The target is an endonuclease/exonuclease/phosphatase domain-containing protein from Schistosoma.

Target sequence: MHLLTTRATLFIGTWNVRTMWETGKTSQIAMEMRRYNLAVLGISETHWTQTGQQRLGTGEMLLYSGHEGENAPHTQGVALMLSKEARNALVGWESHGPRIIKASFRTKKQGITMNVIQCYAPTNDSNDDDKDQFYERLQSIIEKCSRKDLTILMGDLNAKVGVDNTGYEDIIG

Starting minibinder: DPPPFLIVIFSDGTVVEVTAEGDQLIIRVRYPGDDEPEVYVIDYDPDTTDPKALAVEVILRFLRRN

The predicted pose of the binder on its target:
């Protein structure tokens, strides 16, 4: 069964939509997904304090991960909104706290999975323990993905690519 | 062209694609509005090094520092 293709017509994107999410505008987000023909939309700063899944009345599926517990802060939060087609290809998904959510999708290539990881990284000003925990967890998640699979990492990643590439220069020969 | 095995999509629209071509890890960075990517090449030994593990280490190190 072939449920999802990664050919040029498949669009995947990420948005930081905190204001829209907080005002309960999930149907407007789904409408924008349909307008731009997106299969998967990553969302950061949802500020939702729950983890779960929900199917929208129009057929899209929302996966969400946030702070949980009685005293959960209403900060951070990540989500993935799936088109009907992406929902039908969904193999599984994982909550990894308020900063990381992962979903895996079947592709037309037998035995090949597409992994989509939405992140909300700590800022450079965050304490070192929070940054260490985030990057160590993210590395563990990606390393568990099969080498043959496509992995897409997206979201609010704390990088100004091209502003300081000293790390790349030290590694790139 | 081999397909990428790791893609990073930033919220500003920057896209990074990572491929392995023989004994080289190729990192292509495309900034919004640019027609041509910046290309970075890392040599590695395919007999001893997994290119996906190397790519993850390189990408996460860059993300961590910035």
């Amino acid at each position: 069964m072939h449920l999802l293709t990664t050919r040029a017509t498949l669009f995947i994107g990420t948005w930081n939509v905190r204001t829209m999410w907080e005002t309960g505008k999930t149907s407007q987000i789904a409408m924008e997904m349909r307008r731009y023909n997106l299969a998967v939309l990553g969302i950061s700063e949802t500020h939702w304090t729950q983890t779960g899944q929900q199917r929208l009345g129009t057929g899209e599926m929302l996966l969400y991960s946030g702070h949980e517990g009685e005293n959960a802060p209403h900060t951070q939060g990540v989500a993935l909104m799936l088109s009907k087609e992406a929902r039908n290809a969904l193999v599984g998904w994982e909550s990894h706290g308020p900063r990381i959510i992962k979903a895996s999708f079947r592709t037309k290539k037998q035995g090949i999975t597409m992994n989509v990881i939405q992140c909300y990284a700590p800022t450079n000003d965050s304490n070192d323990d929070d940054k260490d925990q985030f990057y160590e967890r993210l590395q563990s998640i990606i390393e568990k993905c099969s080498r043959k699979d496509l992995t897409i990492l997206m979201g609010d990643l704390n990088a100004k690519v091209g502003v300081d590439n000293t790390g790349y220069e030290d590694i790139i020969g | 062209d081999p397909p990428p095995f790791l893609i990073v999509i930033f919220s500003d629209g920057t896209v990074v694609e990572v491929t392995a071509e023989g004994d080289q890890l190729i990192i292509r960075v495309r900034y919004p509005g640019d027609d041509e990517p910046e290309v970075y090449v890392i040599d590695y030994d395919p007999d001893t090094t997994d290119p996906k593990a190397l790519a993850v280490e390189v990408i996460l190190r860059f993300l961590r520092r910035n």

All structures and binding effects here are computed estimates, and none has been tested by experiment.

We begin with K52R/F62G. Should the binder carry this pair, its affinity is predicted to fall. In the binder's helix, R52 keeps the lysine's contacts with target S146 and R147. Glycine, though, gives up the ring that lay against target V161 and Y168, and the binder repositions. The missing ring is the likelier cause, although the edits come together. The starting sequence remains our working design.

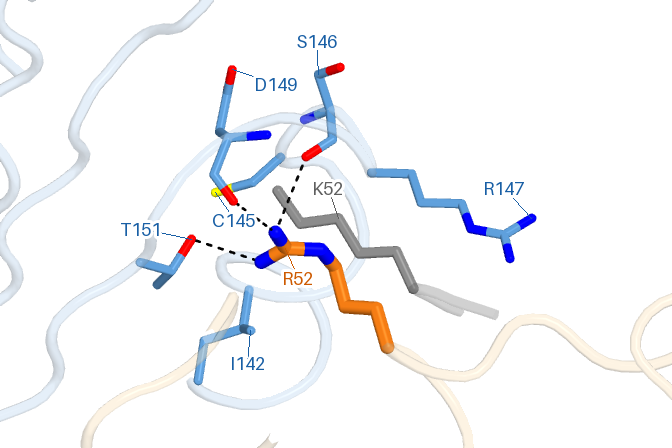
K52R near target S146 and R147, with the old side chain gray, the new one orange and target residues blue. Dashes in these pictures mark polar contacts in a single prediction; the text follows the consensus of the predictions, so the two can differ.

Next, F62W alone boosts predicted affinity. Tryptophan keeps the contact with target V161, lies against G162 and hydrogen-bonds to that glycine's backbone. A broader ring with a hydrogen-bond donor seems to suit this target loop. We carry W62 forward.

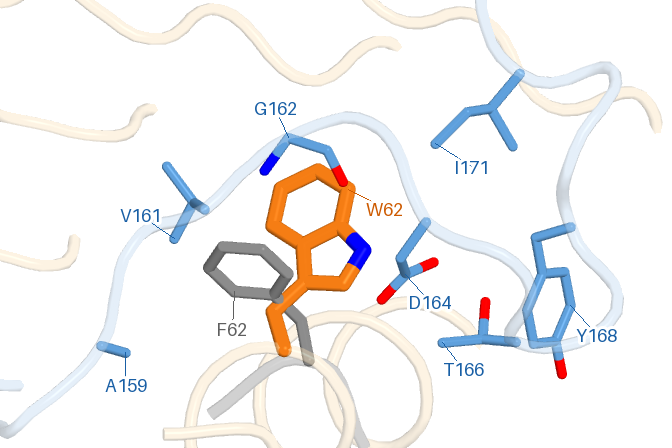
F62W with target V161, G162 and Y168.

After I9L, the binder is expected to hold on about as tightly as the working design. Position 9 lies in the binder's first strand, whose backbone pairs with target L153 and G155. Leucine preserves that pairing and still meets M154, trading L4 and I152 for T14. The exchange looks even, and I9 stays.

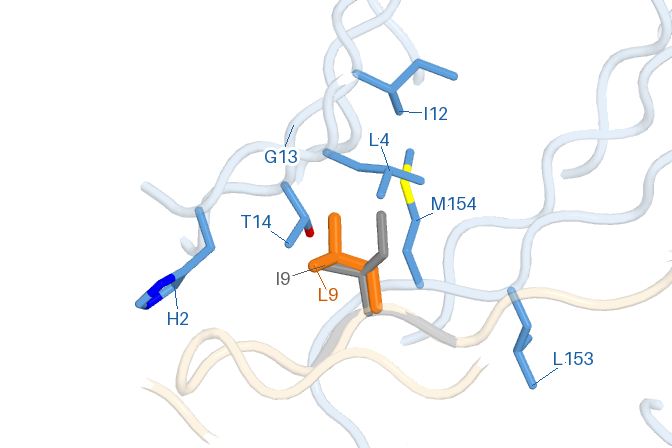
I9L with target L4, T14, L153 and M154.

With A53N/R64A, the binder likely ranks below the working design in predicted binding. Both edits are in the helix. Asparagine adds a contact with target E143, and alanine still touches Y135, so the contacts don't readily explain the drop. Removing a positive charge near target D132 may contribute. We keep neither edit.

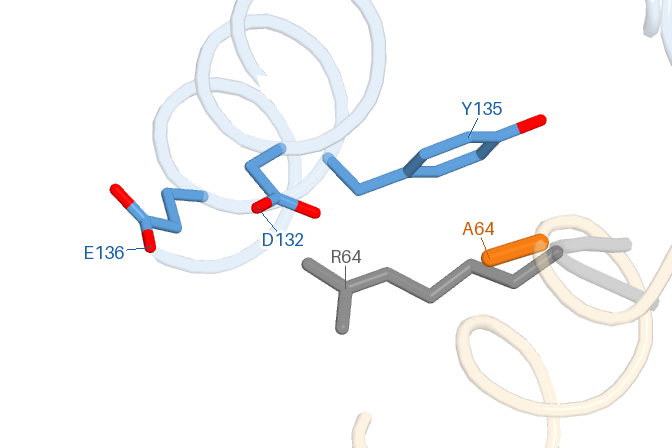
R64A with target D132, Y135 and E136.

Should the binder carry L63F/R64H, its modeled affinity falls sharply. Near the end of the helix, L63 rests against target Y135, L157 and A159, whereas phenylalanine finds no lasting partner. Histidine still meets Y135 but is shorter than arginine and mostly uncharged. Either edit could be responsible, and we set both aside.

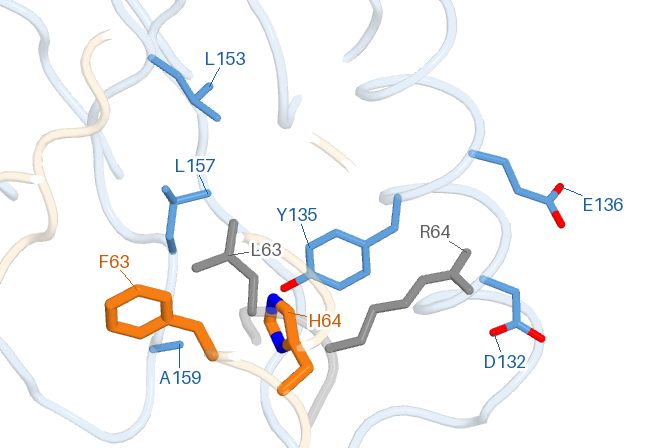
L63F/R64H with target D132, Y135, L157 and A159.

The L6A edit severely compromises predicted affinity. Leucine in the binder's first strand leans on target T151, while alanine only grazes L150 and T151. The binder settles differently, and its V56 loses target Q139. Leucine's bulk may help seat both strand and helix, so we retain it.

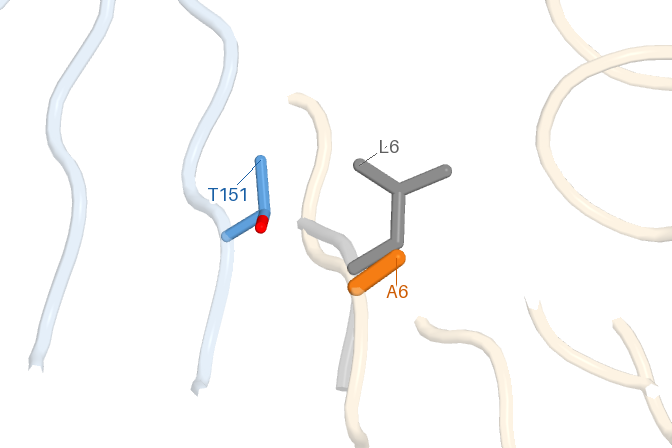
L6A beside target T151.

After Y31H/E57A, the computed grip is about as tight as the working design's. The binder's loop residue 31 loses a faint contact with target V161, and helix residue 57 loses a hydrogen bond to target Y168. New contacts, including a hydrogen bond from binder Y40 to the backbone of target G162, may compensate. We adopt neither edit.

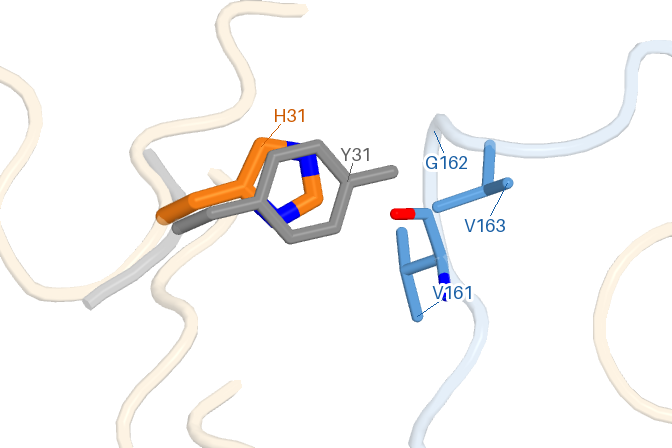
Y31H with target V161, G162 and V163.

With P4Q, predicted binding ranks below the working design's. Either residue only brushes target L150, so contacts offer no explanation. Perhaps proline's rigidity steadies the loop leading into the binder's first strand. P4 stays.

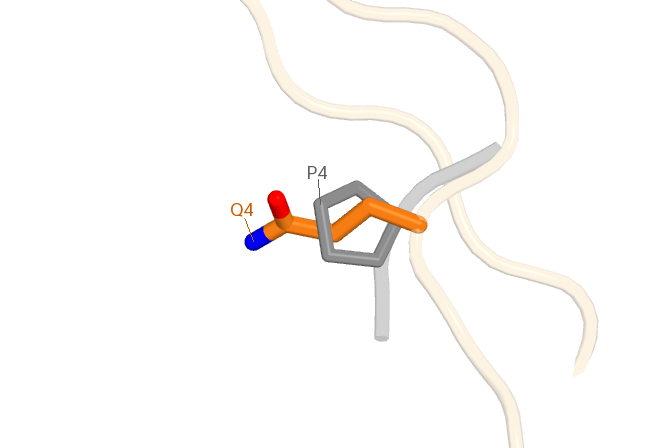
P4Q, with no target residue near enough to be drawn.

Now K52L/E57R: should the binder carry these edits, its affinity is expected to rise. Leucine gives up lysine's hydrogen bonds to target S146 and T151 and nestles against I142, C145 and R147. Arginine trades glutamate's hydrogen bond to target Y168 for a salt bridge with E143 and contact with I171. Nearby, binder R61 pairs with target D170.

A hydrophobic side chain meets a partly hydrophobic patch, and a positive charge meets an acidic one, but we can't divide the credit. Both edits join W62 in the working design.

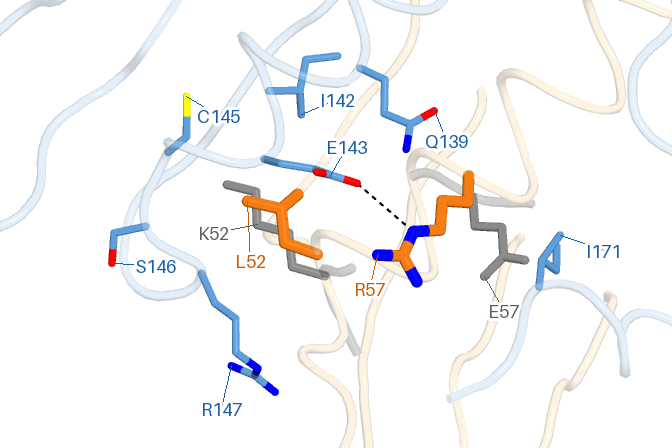
K52L/E57R with target I142, E143, C145, R147 and I171.

On this background, the I9L edit spares predicted affinity. Leucine again keeps target M154 and leaves L4 and I152, now reaching H2, G13 and T14. The backbone bond to target G155 goes, while the one to L153 holds. This position appears to accept either branched hydrophobe, and we continue with isoleucine.

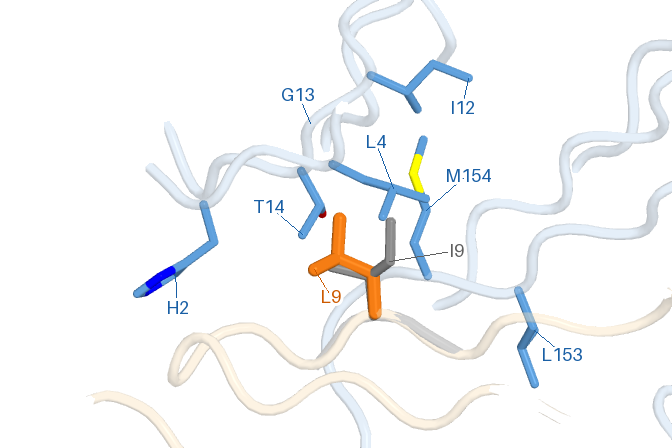
I9L with target H2, G13, T14 and M154.

After S11V/D12H, the modeled binder holds on far more loosely than the working design. In the loop after its first strand, S11 makes backbone bonds with target H2 and G155. Valine instead touches L157 and A159, and histidine bonds to the backbone of L157. The whole strand slips, with binder F5 pairing to target R147 in place of T151. The new contacts apparently can't repay the lost alignment, so we drop both edits.

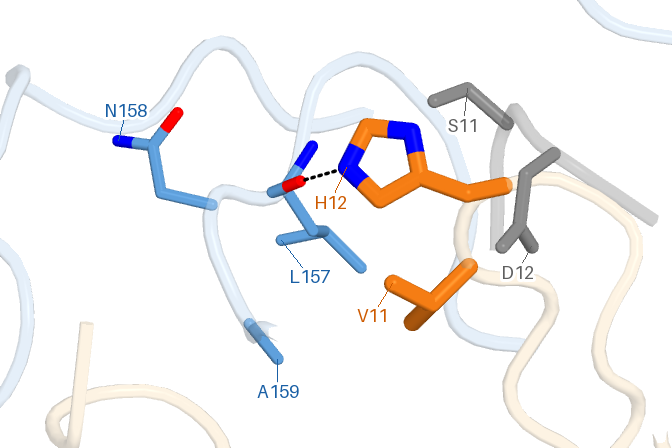
S11V/D12H with target L157, N158 and A159, the old binder overlaid on the new pose.

With D50H/R57K, the binder ranks far below the working design in predicted affinity. Lysine keeps target I171 but loses the salt bridge to E143. Just before the helix, histidine removes a negative charge and a glancing contact with target R147. Both edits could weaken charge complementarity, and neither goes forward.

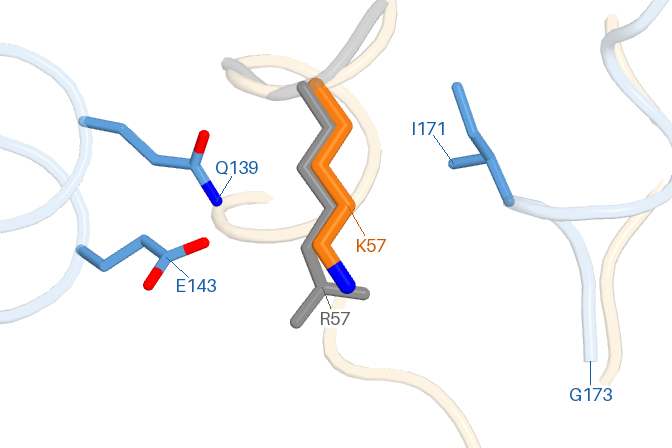
R57K with target Q139, E143 and I171.

Should the binder carry L6T, its computed affinity falls steeply. Threonine generally suits strands, yet like alanine it hardly reaches target L150 and T151. Binder I9 and S11 lose their backbone bonds to target G155, and binder L52 leaves target I142. Both substitutions suggest a need for leucine's hydrophobic reach, so L6 remains.

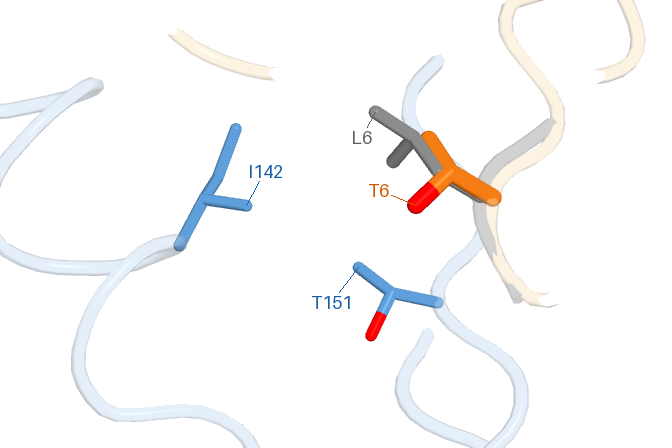
L6T with target I142 and T151.

The R64M edit greatly compromises predicted affinity. In the current working design, R64 lies along target Y135 and forms a salt bridge with D132. Methionine preserves the first contact and loses the second. This single edit points to the charged tip as important, consistent with the losses in the pairs containing alanine or histidine here. We keep R64.

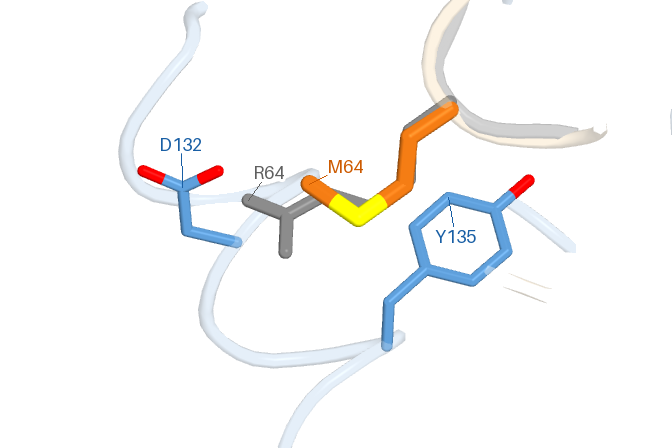
R64M with target D132 and Y135.

After D12E/R57K, the binder is predicted to hold on about as tightly as the working design. The longer loop residue, E12, reaches target A159, while K57 only skims Q139, E143 and I171. So losing that salt bridge is not always costly. Either D50H drove the earlier drop or E12 compensates here. The working design is unchanged.

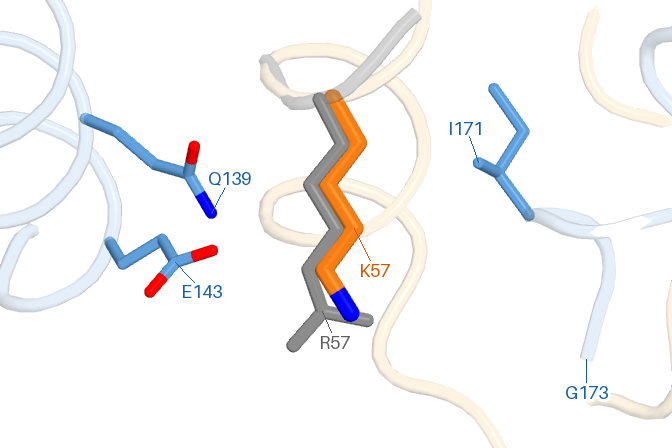
R57K with target Q139, E143, I171 and G173.

With F10M/L63F, the binder likely ranks alongside the working design in modeled affinity. Methionine in the first strand preserves phenylalanine's contacts with target L157, A159 and V161. This time F63 finds a place against target Y135, L157 and A159. That casts suspicion on R64H in the earlier pairing, though the background differs, and a flexible M10 may make room. We take neither edit.

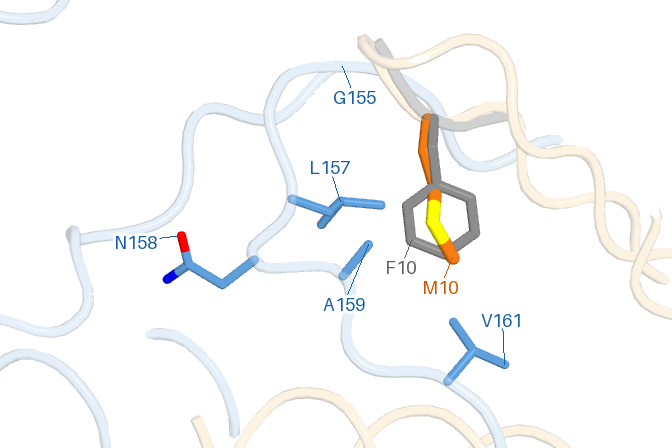
F10M with target L157, A159 and V161.

Should the binder carry F10L/G13H, its affinity is expected to hold steady. Leucine retains target L157 but loses A159 and V161. At the start of the binder's second strand, histidine touches and hydrogen-bonds to target H2. The binder shifts, losing its backbone bonds to target G155 and gaining a bond to L157. Gains and losses seem to cancel, and we leave both edits behind.

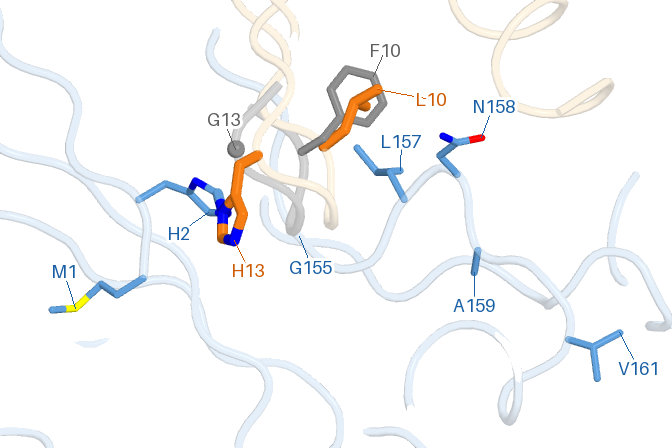
F10L/G13H with target H2, L157, A159 and V161.

The A53K edit spares predicted affinity. Lysine in the helix touches target E143, as alanine does, but forms no salt bridge, and binder L52 loses target I142. Placing opposite charges close together appears insufficient, so A53 stays.

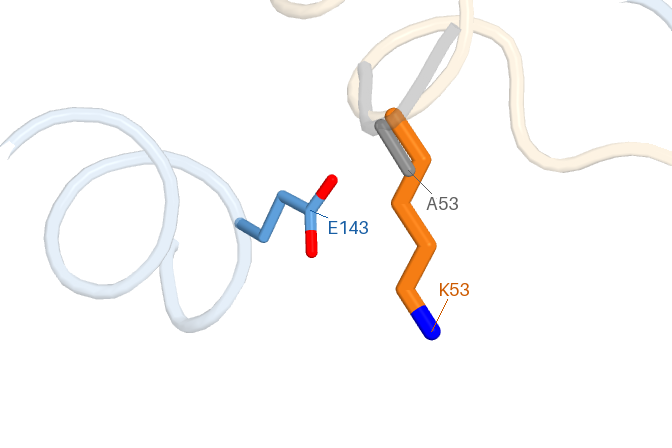
A53K beside target E143.

The best design overall carries K52L/E57R/F62W. Its interface is modeled with confidence, and it is predicted to bind better than the starting sequence.

Final sequence: DPPPFLIVIFSDGTVVEVTAEGDQLIIRVRYPGDDEPEVYVIDYDPDTTDPLALAVRVILRWLRRN

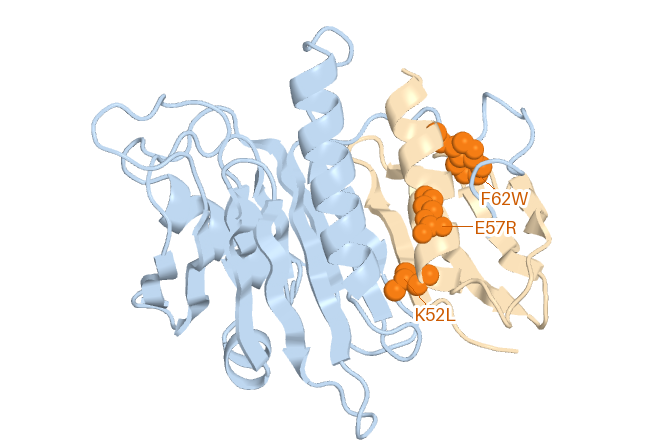
The final complex, with the target pale blue, the binder pale orange and the side chains changed from the start as orange spheres.

So what does this target want? The predictions favor a binder strand, running from F5 to the turn at S11, whose backbone pairs with target T151, L153 and G155. They favor leucine at binder position 6, isoleucine or leucine at 9, and a hydrophobic side chain at 10. Beside that strand they favor a helix that sets L52, V56 and L60 against the target helix around L138 to I142, with a large hydrophobe at 63 against target Y135. Tryptophan is preferred at binder position 62, facing target V161 and G162, and arginine at 64, facing target D132. Binder R57 and R61 meet target E143 and D170, although R57 improves predicted binding only as part of a pair with L52.

The predictions argue against shrinking the binder's L6, neutralizing R64 or replacing P4 with glutamine. More tentatively, because the edits come in pairs, they discourage glycine at 62, histidine at 50, and changes at 11 and 12 that pull the strand out of alignment.